The target is chromate reductase from Thermosporothrix.

Target sequence: MTIHIVGFTGSIRKGSFNRATLETARELLPSDVELEIISIGDLPLFNQDLETNLPEPVVQFREKIRNADGLLISSPEHNHSMPAALKNALDWSSRPVNNPIMRGKPTAVMAGGANTGAVRAMEHVRQVLLHLEVNLVNKPEVLFFNIWNLVNEEGKITDPTTLQFMNTMLQNLVALIRQTKADLALAH

Starting minibinder sequence: MLENATRFEMELEPDEKNGIYILTIYFYDENGDEEPTVGIIADKDRAEEDYEYLKRYFKRRLGQ

Structure prediction before any mutation:
């Protein structure tokens, strides 16, 4: 049975280093786990007036989140917080309020940037995710300091120690997904 | 991570084989248990500066 994880980053630029962490994660996952990396840059700015006729990019984004077995988020840090695009995606995932597509969803977060490793963005993203009631992977939390030194010219992270910590986080995400699916089966 | 933390500890260990430093940050609540945060510092020439910056950041954040 194939597990389906949806991944996205707060960086919308091509060649982003946080995109590279998602590409590396895809290569570390076992063959029965698929990671679909999606773009969030095309989501219109959240606007409650649009809830009565959701824009097509929002409909598709919400459907991908709803159908995913788990989520993997990789965030840079902009102005001591998460990027505007990431916050916007999380806002759309919270609406309409009667359709909580992220509640209980197994989720892992990575963060990476310059000399602070995006630690403030990590804290802010986790705070929002707790409010959305995701099922969050807590160990390890992976921060990438000076992330451009970790990503080679092919857009990949090859350092064995880095790969080991990423793999531990990913294995914990997969284990949480399997536990969540088992719990749902027992609940009827 | 920081929501319930009352203190923290930090360890900076070189990984000379791979040319990086591993930063581990332990946050403790009133019960003495907390999960570690693992940082990967890819620029070993900046490792001490990054460590000291984060130490000051968490000291201010936790009121230490």
């Amino acid at each position: 049975m194939t597990i389906h994880i949806v991944g996205f980053t707060g960086s919308i630029r091509k060649g982003s280093f946080n995109r590279a962490t998602l590409e590396t994660a895809r290569e570390l996952l076992p063959s029965d786990v698929e990671l679909e990396i999606i773009s969030i840059g095309d989501l219109p700015l959240f606007n409650q007036d649009l809830e009565t006729n959701l824009p097509e990019p929002v409909v598709q984004f919400r459907e991908k989140i709803r159908n995913a077995d788990g989520l993997l988020i990789s965030s840079p840090e902009h102005n001591h917080s998460m990027p505007a695009a990431l916050k916007n995606a999380l806002d759309w995932s919270s609406r309409p309020v009667n359709n909580p597509i992220m509640r209980g969803k197994p989720t892992a977060v990575m963060a990476g940037g310059a000399n602070t490793g995006a630690v403030r963005a990590m804290e802010h993203v986790r705070q929002v995710l707790l409010h959305l009631e995701v099922n969050l992977v807590n160990k390890p939390e992976v921060l990438f300091f000076n992330i451009w030194n970790l990503v080679n010219e092919e857009g990949k992270i090859t350092d064995p120690t880095t790969l080991q910590f990423m793999n531990t986080m990913l294995q914990n995400l997969v284990a949480l997904i399997r536990q969540t699916k088992a719990d749902l089966a027992l609940a009827h | 991570m920081l929501e319930n933390a009352t203190r923290f500890e930090m360890e900076l260990e070189p990984d000379e084989k791979n040319g990086i430093y591993i930063l581990t940050i332990y946050f403790y609540d009133e019960n003495g248990d907390e999960e570690p945060t693992v940082g990967i510092i890819a620029d070993k020439d900046r490792a001490e500066e990054d460590y000291e910056y984060l130490k000051r950041y968490f000291k201010r954040r936790l009121g230490q």

All structures and outcomes here come from computer predictions, and none is an experimental measurement.

## Asp15Asn and Tyr57Ser

Asp15, in the binder's first strand, hydrogen-bonds to target Thr161, while Tyr57, in its helix, lies against target Arg120 and hydrogen-bonds to Glu123. What do Asp15Asn and Tyr57Ser do together?

The modelled interaction gets weaker, and the mutant cannot be placed reliably. Serine is probably too short to replace the ring's contacts, but the two changes cannot be judged separately.

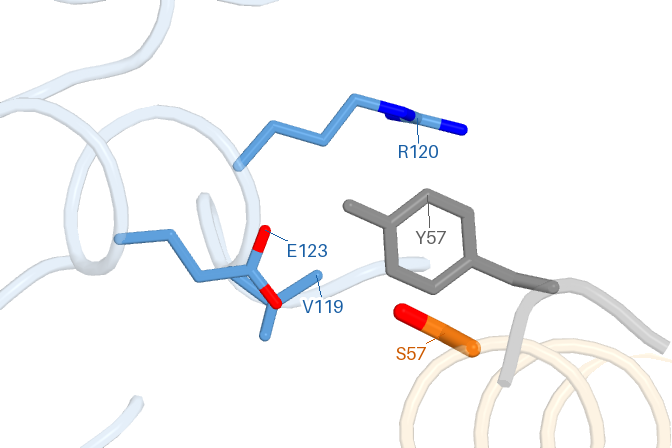
Tyr57Ser near target Val119, Arg120 and Glu123, with the old side chain gray, the new one orange and target residues blue. Each close-up shows one of several predicted models, with close polar atoms joined by dashes; the text counts only contacts that most of the models share.

## Glu35Pro

Glu35, in the binder's third strand, rests against target Asn138 and Lys139. How does Glu35Pro fare?

The calculation shows no clear preference, so the starting design remains the parent sequence. The mutant's position is uncertain, leaving it unclear what proline touches.

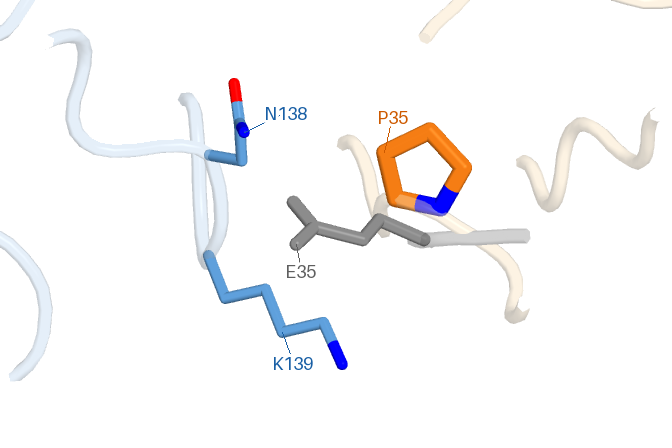
Glu35Pro beside target Asn138 and Lys139.

## Met1Glu

The binder's first residue, Met1, touches target Glu141. What follows from Met1Glu?

This change is predicted to weaken binding and is dropped. No dependable pose emerges, though a negative charge beside the target's glutamate could plausibly be repelled.

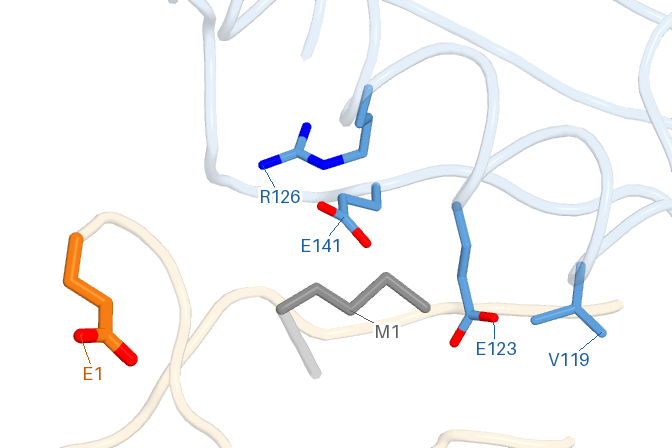
Met1Glu, overlaid on the parent's pose, with target Val119, Glu123, Arg126 and Glu141.

## Asp43Asn

Asp43 sits in the loop before the binder's helix, touching target Asn146. What happens when Asp43Asn removes its charge?

The calculation disfavors the mutant, and the parent sequence stays. With no trustworthy placement, the contacts offer no explanation.

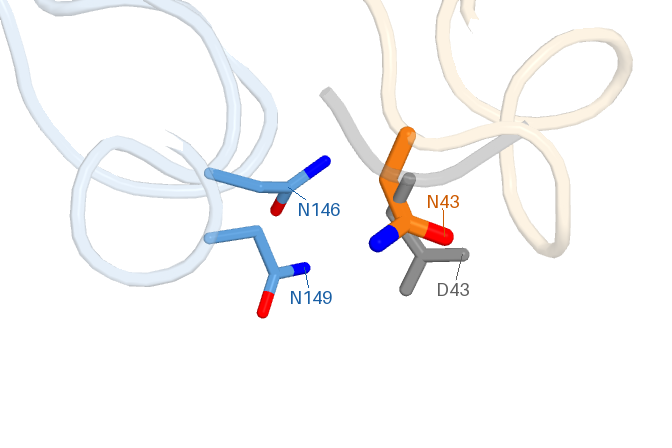
Asp43Asn, overlaid on the parent's pose, with target Asn146 and Asn149.

## Ala42Pro

Just past the binder's third strand, Ala42 makes a backbone hydrogen bond with target Phe145 and touches Asn149 and Leu150. What is the effect of Ala42Pro?

The modelled interaction gets stronger, and this mutant becomes the parent sequence. Pro42 nestles against target Phe145, Asn146, Asn149 and Leu150, while binder Asp43 loses touch with Asn146. Proline has no backbone NH to donate, and the hydrogen bond disappears. Its ring probably compensates by filling the site and stiffening the loop.

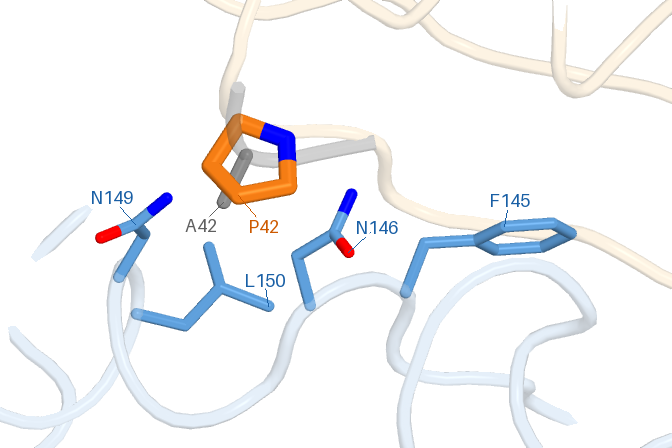
Ala42Pro among target Phe145, Asn146, Asn149 and Leu150.

## Tyr57Lys

The binder's Tyr57 still lies on target Arg120 and hydrogen-bonds to Glu123. How does Tyr57Lys compare?

It is predicted to weaken binding greatly and is discarded, with no reliable pose. Lysine could in principle pair with Glu123, but it likely suffers from losing the flat ring and bringing a positive charge near Arg120.

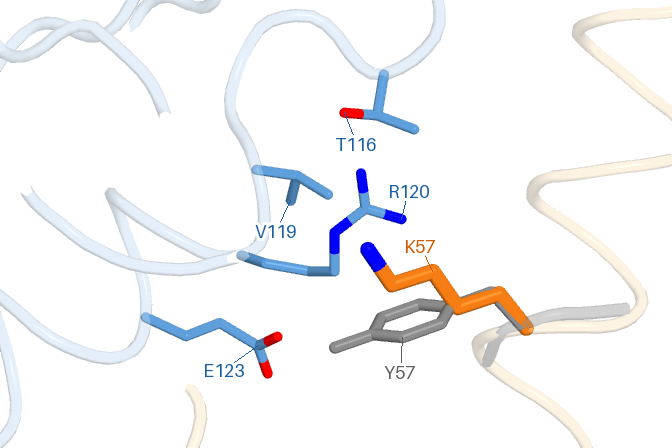
Tyr57Lys, overlaid on the parent's pose, with target Thr116, Val119, Arg120 and Glu123.

## Glu35Ile

In the current parent sequence, Glu35 touches target Lys139 and forms a salt bridge with it. What does Glu35Ile do?

The modelled interaction gets weaker, so glutamate stays. The mutant has no well-defined placement. Charge alone is a doubtful explanation, since proline removed it from the starting design at no clear cost. Isoleucine's branched shape may fit poorly here.

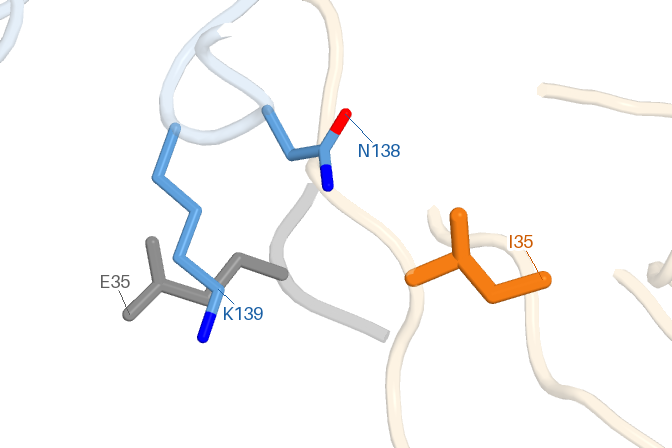
Glu35Ile, overlaid on the parent's pose, with target Asn138 and Lys139.

## Leu2His and Asn18Ser

Two binder loop residues change together: Leu2 touches target Glu123, and Asn18 touches target Pro160 and hydrogen-bonds to Thr161. How do Leu2His and Asn18Ser fare?

The calculation favors the pair, and both enter the parent sequence. His2 only grazes target Arg126 and Glu141, while Ser18 hydrogen-bonds to Asp159. Binder Asp15 now rests on target Thr161, though it also nears the like-charged Asp159. The serine's bond may help, but neither change is tested alone.

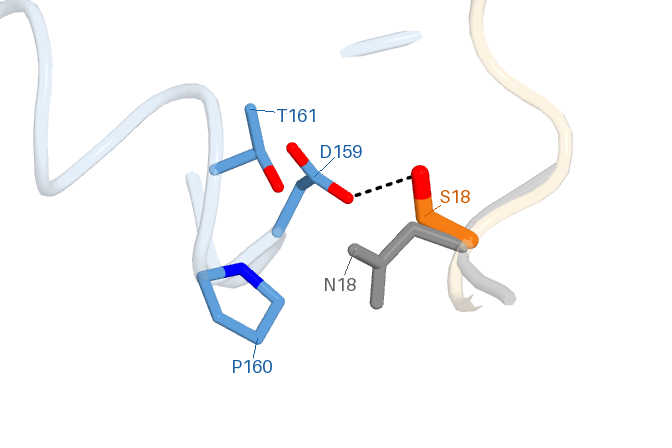
Asn18Ser with target Asp159, Pro160 and Thr161.

## Glu35Tyr

The binder's Glu35 now leans on target Lys139 without a steady salt bridge. What comes of Glu35Tyr?

Predicted binding strengthens greatly, and the change is carried forward. Tyr35 also lies against Lys139, and neighboring Pro36 gains contact with target Pro140. Binder Ile20 and Leu54 lose contact with target Asp159 and Thr116, respectively. A broad aromatic face may suit lysine's long side chain better than the other residues tried, although the contacts only partly explain so large a gain.

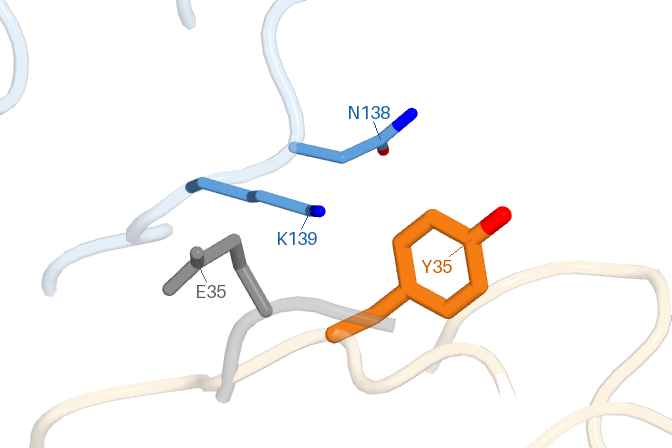
Glu35Tyr beside target Asn138 and Lys139.

## Asp43Gln

The binder's Asp43 has no steady target contact at this stage. Does Asp43Gln make a difference?

Predicted binding is essentially unchanged, and aspartate stays. The longer Gln43 reaches target Asn146 and hydrogen-bonds to Asn149. Such polar contacts may merely replace bonds to water, bringing little net benefit.

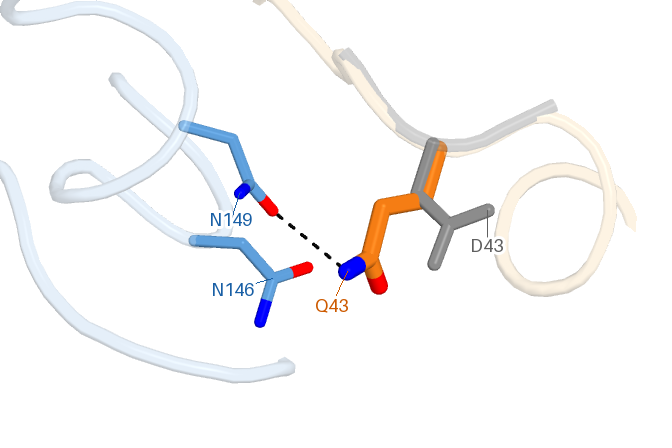
Asp43Gln with target Asn146 and Asn149.

## Pro42Ala

The binder's Pro42 sits against target Phe145, Asn149 and Leu150. With other changes now in place, what does Pro42Ala do?

The reversal is disfavored by the calculation, so proline remains. Ala42 regains the backbone hydrogen bond with Phe145 and adds one to Asn149. Several other binder residues gain contacts, while His2 loses target Asn138. Proline thus comes out ahead in two backgrounds, suggesting that its shape and rigidity outweigh those hydrogen bonds.

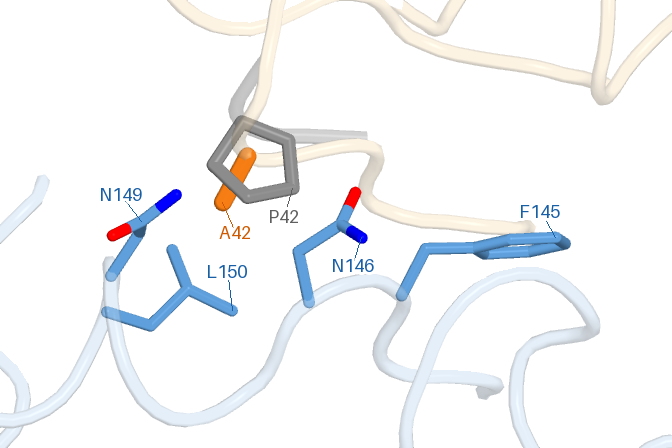
Pro42Ala among target Phe145, Asn146, Asn149 and Leu150.

## Tyr57Arg

Here the binder's Tyr57 rests on both target Arg120 and Glu123. What is the result of Tyr57Arg?

The modelled interaction gets weaker, and tyrosine is kept. Arg57 still touches Arg120 and forms a salt bridge with Glu123, but its charge may be unwelcome beside the target's arginine. Together with the serine and lysine mutants, this suggests that the site prefers a large, neutral ring.

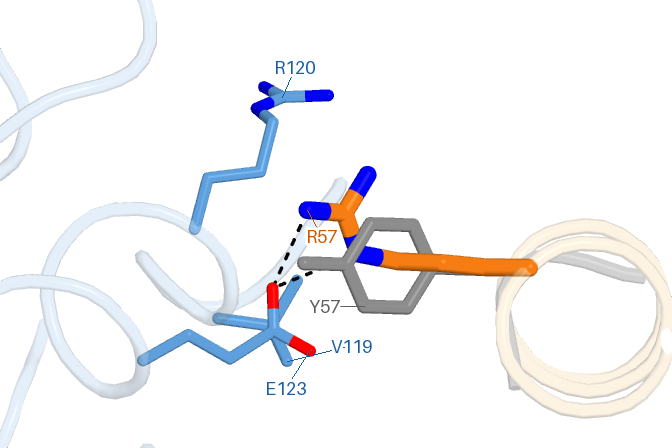
Tyr57Arg near target Val119, Arg120 and Glu123.

## Asp50Gln

Asp50, in the binder's helix, touches target Phe145. How does Asp50Gln affect the interface?

It is predicted to strengthen binding and joins the parent sequence. Gln50 keeps the Phe145 contact and hydrogen-bonds to both target Asn146 and the backbone of Asn115, although binder Arg46 loses its packing against Asn115. Glutamine is longer and can donate as well as accept hydrogen bonds, which likely lets it bridge two target loops without holding a charge against an aromatic ring.

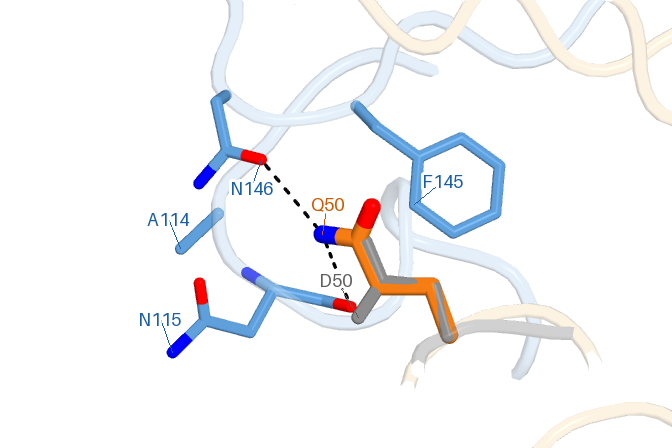
Asp50Gln with target Ala114, Asn115, Phe145 and Asn146.

## Ile40Glu

Ile40, in the binder's third strand, makes backbone hydrogen bonds with target Leu143 and Phe145 and packs against Phe144, Leu150 and Thr162. What happens with Ile40Glu?

The calculation strongly disfavors it and finds no convincing pose, so isoleucine stays. Burying a charge in this largely nonpolar patch is probably costly and may disturb the strand pairing too.

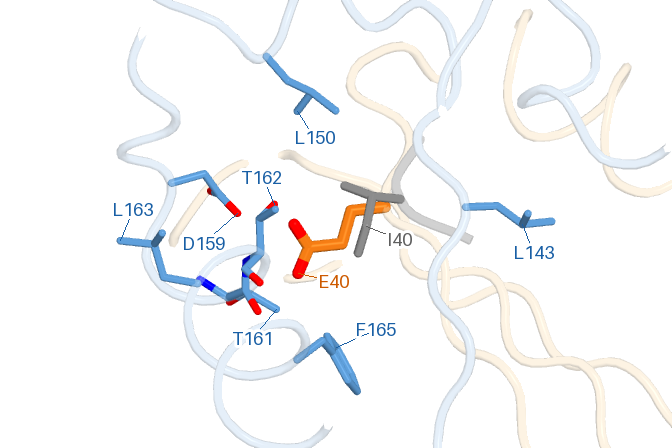
Ile40Glu, overlaid on the parent's pose, with target Leu143, Leu150, Asp159, Thr161, Thr162, Leu163 and Phe165.

## Ile20Leu and Phe58Tyr

Ile20, in the binder's second strand, touches target Asp159, and Phe58, in its helix, lies against target Val119 and Glu123. What do Ile20Leu and Phe58Tyr do together?

The modelled interaction stays about the same, and neither change is kept. Both residues retain the old contacts, while Leu20 also reaches target Leu150 and Tyr58 hydrogen-bonds to Glu123. These conservative changes may each be neutral, or their effects may cancel.

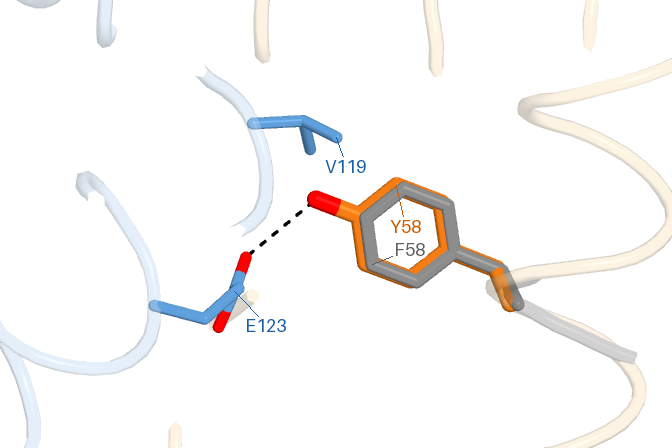
Phe58Tyr with target Val119 and Glu123.

## Glu52Ala

Glu52 lies in the binder's helix and makes no lasting contact with the target. Does Glu52Ala matter?

Predicted binding holds level, and the parent sequence is retained. Alanine makes no steady contact either, as expected for a position outside the interface.

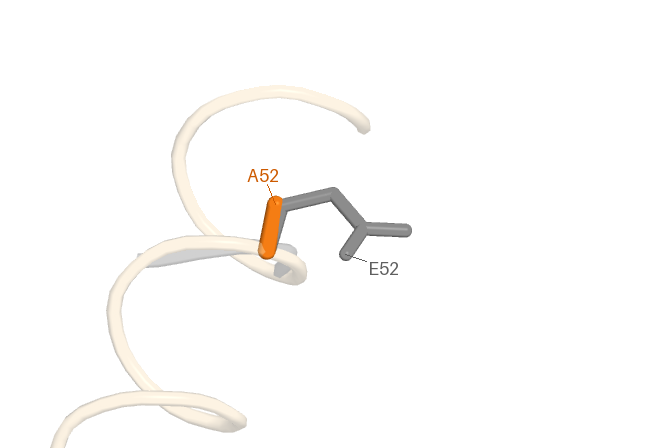
Glu52Ala, with no target residue close enough to be drawn.

## What this target wants from a binder

The best design carries Leu2His, Asn18Ser, Glu35Tyr, Ala42Pro and Asp50Gln. The calculation favors it by a wide margin over the starting design and models its interface with confidence.

Final sequence: MHENATRFEMELEPDEKSGIYILTIYFYDENGDEYPTVGIIPDKDRAEEQYEYLKRYFKRRLGQ

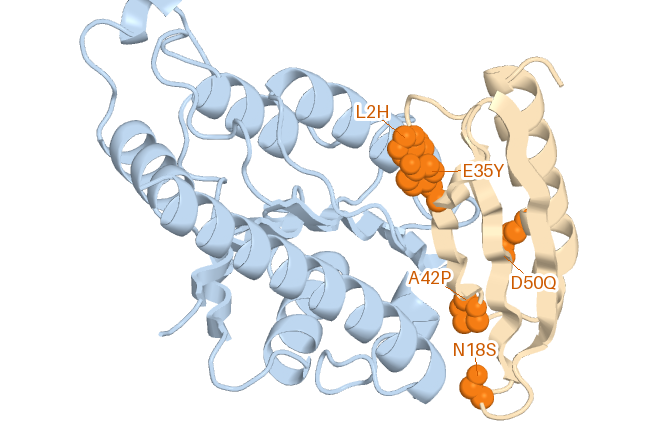
The final complex, with the target pale blue, the binder pale orange and side chains that differ from the start as orange spheres.

The modelled interface centers on strand pairing: binder Pro36, Val38 and Ile40 make backbone hydrogen bonds with target Glu141, Leu143 and Phe145. Along this binder strand, the predictions favor an aromatic side chain at 35 against target Lys139, a nonpolar one at 40 against Phe144 and Leu150, and proline just beyond, at 42.

On the binder's helix, they favor a neutral amide at 50 that reaches target Asn115 and Asn146, and tyrosine at 57 against Arg120 and Glu123. Binder Phe58 and Arg61 also meet Glu123, though neither is tested alone. His2 and Ser18 are supported only as a pair.

The predictions argue against a negative charge at binder positions 1 and 40, a positive charge at 57, isoleucine at 35 and asparagine at 43. Extra hydrogen bonds or salt bridges do not reliably improve predicted binding, particularly when they replace a well-fitting ring.